User: The target is a Dabb family protein from Bacillota, possibly just one domain of it, and the binder is a 92-residue minibinder.

Target: MIVHNLLLKLQDRSSESIENTRKLLLSMGGRIEVIRDLKVFVDIRHAESSYDISLIAKFDSMDDFQTYLPHPVHVEIGNQLKSKLSAAANVCYEE

Starting binder: SYYRRLGRLLRREPDAYDRGFARAVRALAELRRRGERSKRAQVRAVIRAFEANGLDLSEIFSEEELEEYVDVLNRAFGDDPDAARNFRMQDV

In silico complex, binder last:
Amino acid sequence: MIVHNLLLKLQDRSSESIENTRKLLLSMGGRIEVIRDLKVFVDIRHAESSYDISLIAKFDSMDDFQTYLPHPVHVEIGNQLKSKLSAAANVCYEE
Amino acid sequence: SYYRRLGRLLRREPDAYDRGFARAVRALAELRRRGERSKRAQVRAVIRAFEANGLDLSEIFSEEELEEYVDVLNRAFGDDPDAARNFRMQDV
């Protein structure tokens, strides 16, 4: 199982903006068939170093992850996100 | 699907891909601003944008797949020629 773990910090850190972004990310789950599991969580710690959103997406293989990256839905959502972010970090690992 | 082939290209040549991608989005936006509606002209613009960055999309796509890819880019990025300037597939 391949896991893509993404941390996002928004330019607008209001609760409304964070919730709208969470919903946008969750909309991929039914539209990108190679996503085996998709979870999107909101930070509750609010430390100076904290990000706002954690995305966890799971795939059956690296080939499926590679299909996800250029997928039309991911490209569209990624472009919408890019204008909203102040920082992002990612790690991809096997479980 | 061609998404798998494109994904392997992106993994192999991430920087060339990102440059070609941004150039392709810009070229499509310019064609739309001029009123160019020909899918053939749009496909050629995408091919040339990636060639300018050392990537041969004919190795990846059929003609029909290139038309579909053009539709994806137009829908995702619209009329802004700089929409993909800071977009890096490797960052998302």

Where is the binding site?

Reply: It centres on the target's mostly helical stretch from Asp63 to Lys82, beside strand residues such as His4 and Leu6. The binder meets it with helix 1, helix 4 and its C-terminal loop. All structures and binding changes here come from computer modelling, not measurement. Each mutant is compared with the parent, meaning the best design so far.

User: The binder's C-terminal residue rests against the target's His74. What does Val92 to Trp do?

Reply: Predicted affinity is higher, and this mutant becomes the parent. Trp92 keeps the His74 contact, reaches the target's Leu6, Gly78, Leu81 and Leu85, and makes a backbone hydrogen bond to its His4. The broad indole ring probably fills a largely hydrophobic hollow that valine is too small to span. Elsewhere, binder Arg11 gains contact with target Met62.

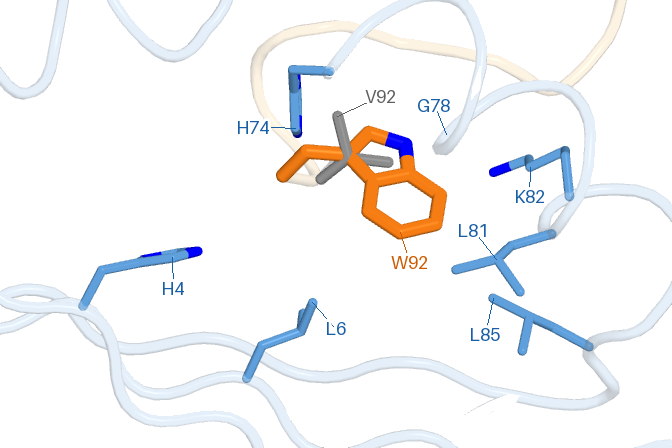
Val92 to Trp, with the old side chain gray, the new one orange and target residues blue, including His4, Leu6, His74 and Leu85. Throughout, dashed lines are the polar contacts of just the one model drawn; the description keeps to bonds found in a majority of the models.

User: In binder helix 2, Tyr17 only grazes the target's Pro70. How does Tyr17 to Glu fare?

Reply: Computed binding goes down sharply, and the mutant has no reliable placement on the target. So faint a contact doesn't explain the loss. The ring may help hold the binder's own helices together, which a charged glutamate would do poorly.

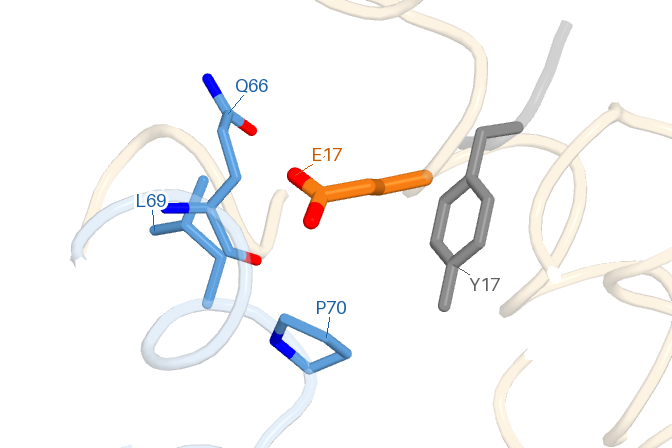
Tyr17 to Glu near the target's Gln66, Leu69 and Pro70.

User: What about Gln90 to Val, in the binder's C-terminal loop? The glutamine just brushes the target's Asn90.

Reply: Predicted binding is much weaker, with no dependable model of the complex. The contacts offer little explanation, though a branched valine might restrict the loop that positions Trp92.

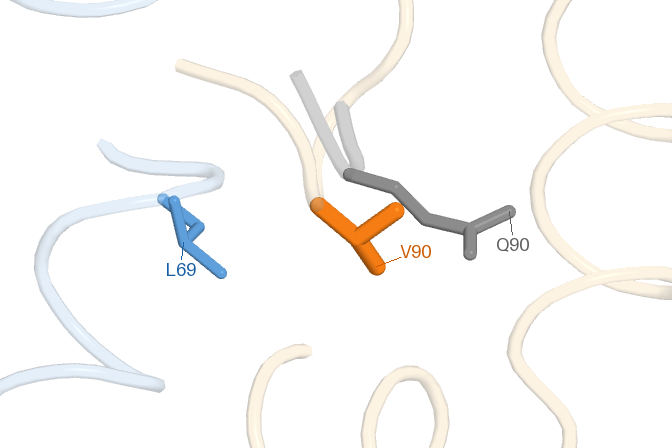
Gln90 to Val, shown with the target's Leu69.

User: Ala76, in binder helix 4, lies against the target's Val75 and Glu76, and its backbone hydrogen-bonds to Asn79. What happens with Ala76 to Asn?

Reply: This is expected to reduce affinity greatly, and the binding geometry becomes uncertain. Alanine suits both a helix and a close approach to the target. Asparagine is larger, more polar and less favorable in helices, and any of these could matter.

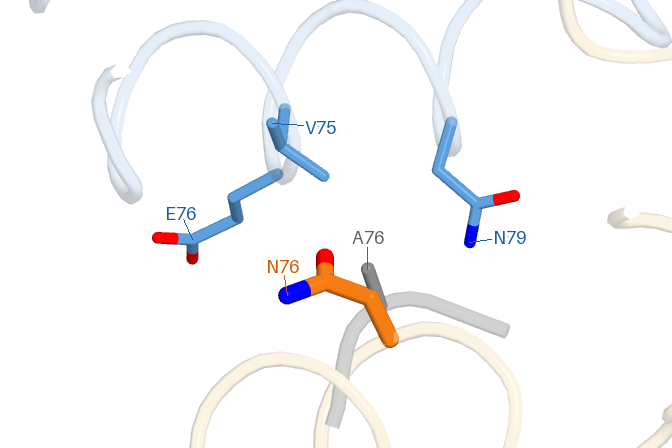
Ala76 to Asn beside the target's Val75, Glu76 and Asn79.

User: Take Arg4 to Leu together with Phe77 to Lys. In helix 1, binder Arg4 forms a salt bridge with the target's Asp64 and a hydrogen bond to Thr67. In helix 4, Phe77 covers the target's Val75 and Asn79.

Reply: Predicted affinity is far lower, and the model cannot dock the mutant convincingly. Leucine cannot make arginine's polar bonds, while lysine brings a charge to the nonpolar Val75. Either could be costly, and the pair doesn't separate them.

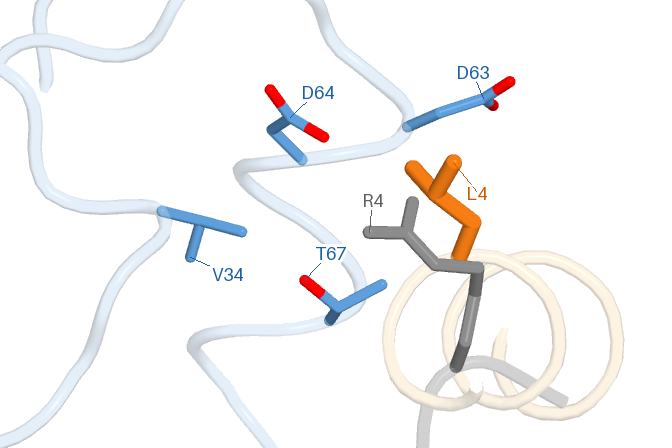
Arg4 to Leu near the target's Asp63, Asp64 and Thr67.

User: The binder's loop residue Met89 sits on the target's Leu69, Pro70 and Val75. How does Met89 to Leu compare?

Reply: Computed binding goes down, and the mutant's position is unresolved. Both side chains are hydrophobic, so shape is the likelier issue. Slender, flexible methionine may settle between these residues in a way that forked leucine cannot.

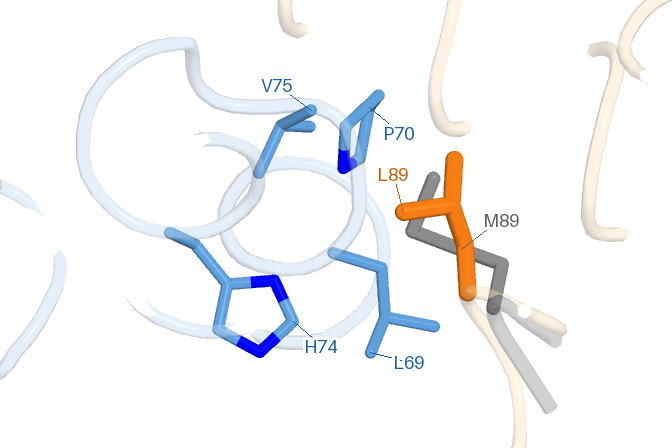
Met89 to Leu among the target's Leu69, Pro70, His74 and Val75.

User: And Ala76 to Met, where the binder's alanine meets the target's Val75, Glu76 and Asn79?

Reply: Here too, predicted binding is much weaker, with no trustworthy arrangement of the chains. Methionine is nonpolar and comfortable in helices, so the simplest reading of both replacements at this position is that there is little room beyond a methyl group.

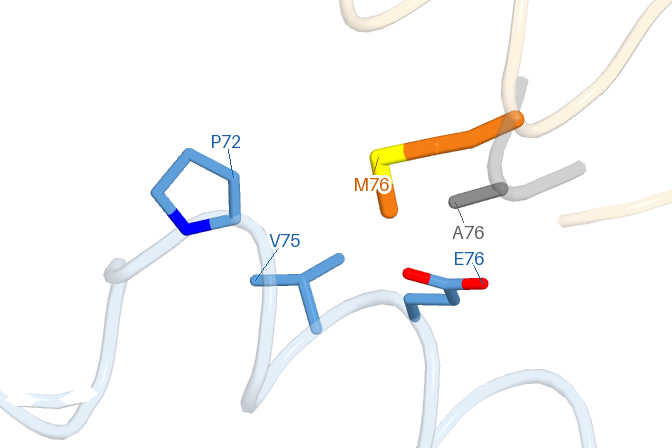
Ala76 to Met next to the target's Pro72, Val75 and Glu76.

User: Phe21, in binder helix 2, makes only glancing contact with the target's Val75. What is the effect of Phe21 to Arg?

Reply: Predicted affinity is lower, and it is unclear how the mutant would sit. Little direct contact is at stake, so the cause may be a charge entering a spot that prefers hydrophobic packing, perhaps within the binder itself.

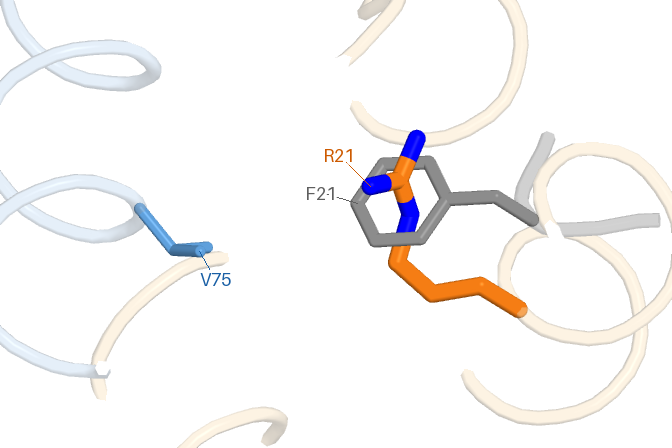
Phe21 to Arg, shown with the target's Val75.

User: In helix 1, binder Arg11 leans on the target's Met62 and Gln66. What comes of Arg11 to Val?

Reply: Computed binding drops steeply, and no well-defined complex emerges. Valine gives up arginine's reach, but it also branches close to the backbone, which helices accommodate poorly. This mutant alone cannot tell those causes apart.

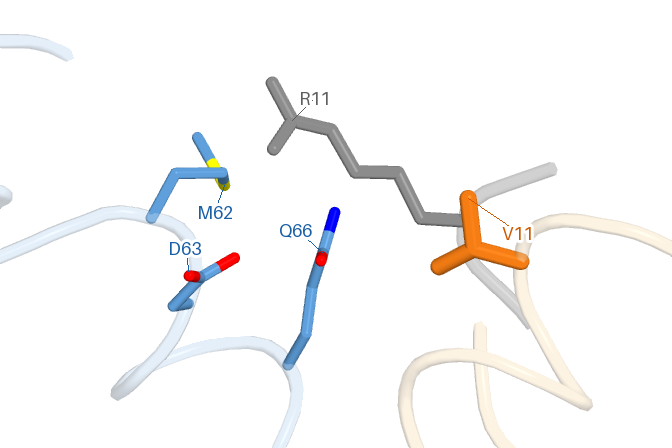
Arg11 to Val near the target's Met62, Asp63 and Gln66.

User: Consider Arg4 to Glu with Gly7 to Arg, both in binder helix 1. Arg4 bonds to the target's Asp64 and Thr67, while Gly7 lies at the very edge of contact with Gln66 and Pro70.

Reply: The pair is expected to reduce affinity by a wide margin, and the docking is unreliable. Glutamate would face the target's negative Asp63 and Asp64, and arginine could crowd the gap that glycine leaves. Both are plausible causes, but neither is tested alone.

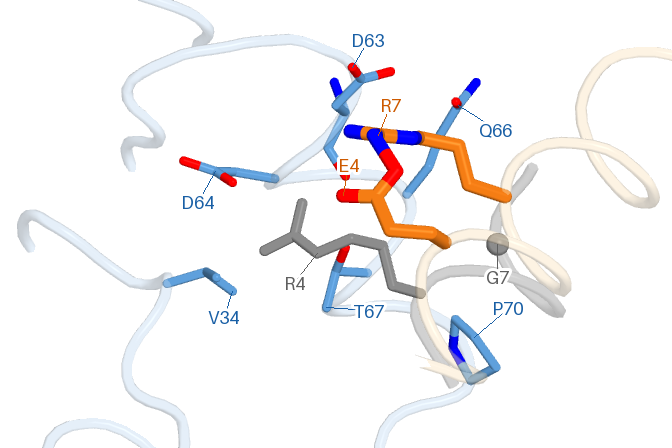
Arg4 to Glu and Gly7 to Arg, overlaid on the parent's pose near the target's Asp63, Asp64, Gln66, Thr67 and Pro70.

User: Near the start of helix 1, binder Tyr3 touches the target's Thr67, Pro70, His71 and Pro72. What does Tyr3 to Ile do?

Reply: Predicted binding is stronger, so Ile3 joins Trp92 in the parent. It keeps Thr67, His71 and Pro72 but loses Pro70, and binder Arg4 gains a salt bridge with target Asp63. A compact hydrophobic side chain may let the helix seat better against this proline-rich surface.

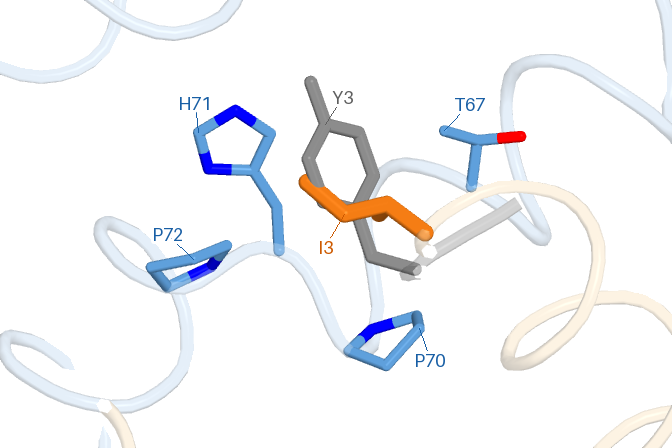
Tyr3 to Ile against the target's Thr67, Pro70, His71 and Pro72.

User: Binder Trp92 now contacts the target's Leu6, His74, Gly78 and Leu85, with its backbone bonded to His4. How about Trp92 to Phe?

Reply: Predicted affinity is lower, so tryptophan stays. Phe92 keeps the His4 bond and Leu85, adds a backbone hydrogen bond to the target's Tyr68, and touches Leu81 and Lys82. However, it loses Leu6, His74 and Gly78. The smaller ring apparently cannot cover the hollow as indole does.

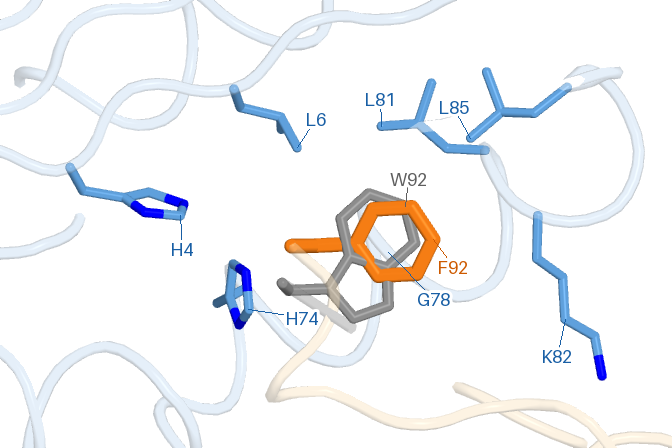
Trp92 to Phe among target residues including Leu6, His74, Gly78, Leu81, Lys82 and Leu85.

User: What about Arg11 to Ala with Phe21 to Leu? In the parent, Arg11 rests on the target's Gln66, and Phe21 skims Val75.

Reply: Computed binding goes up, and both replacements carry forward. Ala11 still touches Gln66, while Leu21 has no lasting target contact. Binder Trp92 trades the target's Leu6 and Gly78 for Lys82. These contacts don't explain the gain, and neither replacement can take sole credit. Still, Arg11 is dispensable here, which suggests valine's problem is its branching. Leucine also keeps position 21 hydrophobic, as arginine does not.

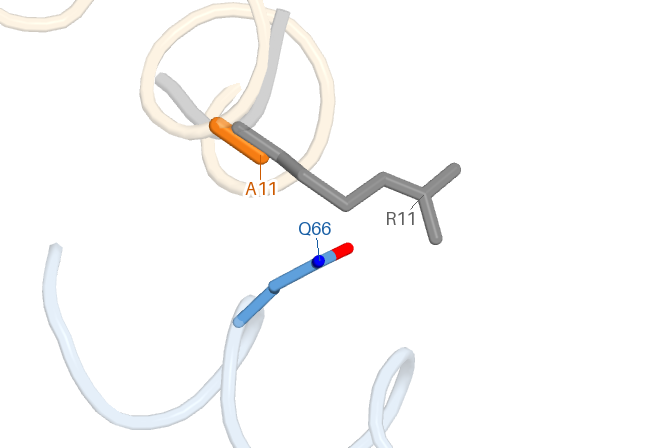
Arg11 to Ala beside the target's Gln66.

User: Suppose the binder's loops take Phe61 to Leu, Ala83 to Gly and Ala84 to Arg together. Phe61 has no consistent target contact, the Ala83 backbone hydrogen-bonds to the target's Lys82, and Ala84 hardly reaches that lysine.

Reply: The combination is expected to enhance affinity and becomes the parent. None of the new residues holds a steady contact with the target. Instead, binder Ile3 gains Pro70, Asp91 forms a salt bridge with Lys82, and Trp92 leaves Lys82 and regains Leu6. The benefit may be indirect, through loop rearrangement, and cannot be assigned to any one replacement.

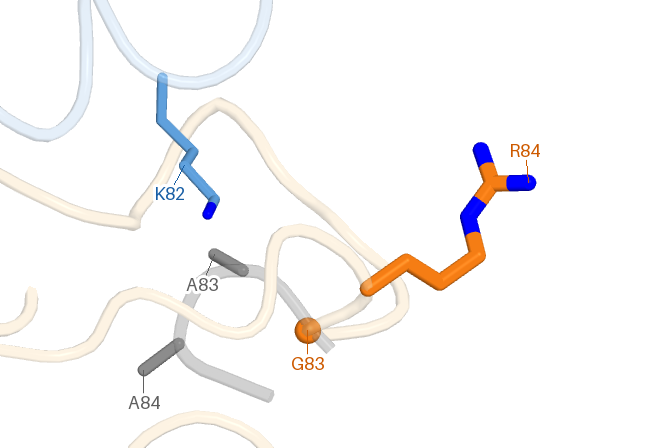
Ala83 to Gly and Ala84 to Arg near the target's Lys82.

User: In the binder's C-terminal loop, Phe87 lies over the target's Val75, Gly78 and Asn79. What follows from Phe87 to Tyr?

Reply: Predicted affinity is higher, and Tyr87 is kept. It touches the same residues, so the contacts don't reveal why. The ring preserves the packing, and the hydroxyl may suit the polar edge of this patch, although no new hydrogen bond appears.

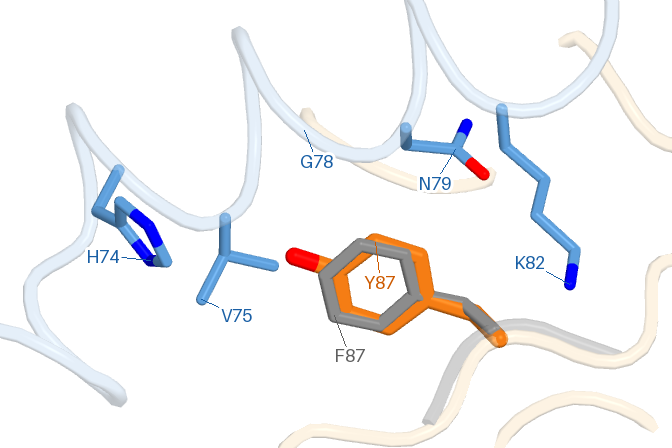
Phe87 to Tyr by the target's Val75, Gly78 and Asn79.

User: And Trp92 to Asn? The binder's tryptophan again spans the target's Leu6, His74, Gly78 and Leu85, with the backbone bond to His4.

Reply: Predicted binding is far weaker, so the parent stands. Asn92 retains the His4 bond and His74 contact but loses the rest, and binder Asp91 loses a backbone hydrogen bond to target Asn90. A small polar side chain probably leaves the hollow empty, and the His4 bond does not compensate.

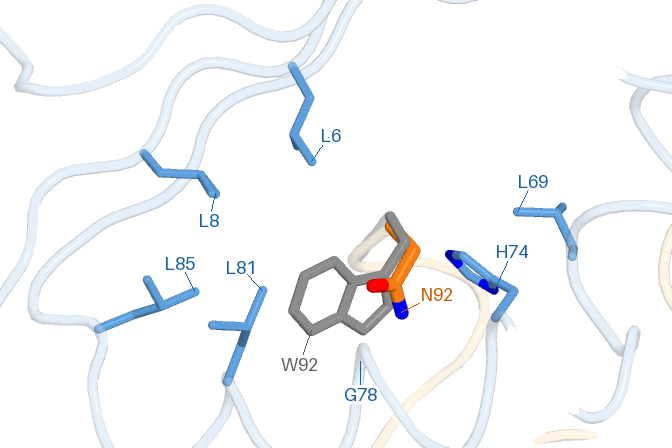
Trp92 to Asn among target residues including Leu6, His74, Gly78 and Leu85.

User: Which design comes out best overall?

Reply: The one carrying Ile3, Ala11, Leu21, Leu61, Gly83, Arg84, Tyr87 and Trp92. Its predicted binding is far stronger than the starting binder's, and its interface is modelled with confidence.

Final binder: SYIRRLGRLLAREPDAYDRGLARAVRALAELRRRGERSKRAQVRAVIRAFEANGLDLSEILSEEELEEYVDVLNRAFGDDPDGRRNYRMQDW

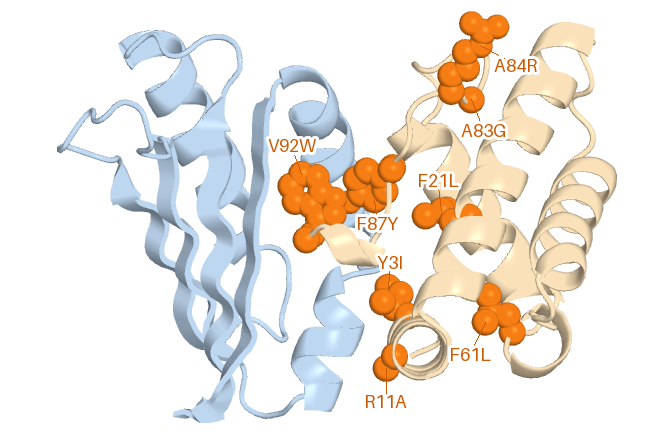
The final complex, with the target pale blue, the binder pale orange and side chains that differ from the start as orange spheres.

User: What does this target want from a binder?

Reply: The predictions favor a large aromatic side chain at binder position 92, with tryptophan the best of those tried, filling the hollow by the target's Leu6, His74, Gly78 and Leu85. Around the target's Val75, they favor tyrosine at 87, flexible methionine at 89 and small alanine at 76. Compact, hydrophobic isoleucine at 3 suits the target's Pro70 to Pro72.

The target's acidic Asp63 and Asp64 pair with binder Arg4, and Asp63 with Arg8 as well, while binder Arg75 pairs with target Glu76 and Phe77 covers Val75 and Asn79. These look worth keeping, as does Gly7, though none is changed in isolation.

The predictions disfavor a smaller or polar residue at binder position 92, added bulk at 76, leucine at 89, valine at 11 or 90, and glutamate at 17 or arginine at 21, even though those helix 2 positions scarcely meet the target.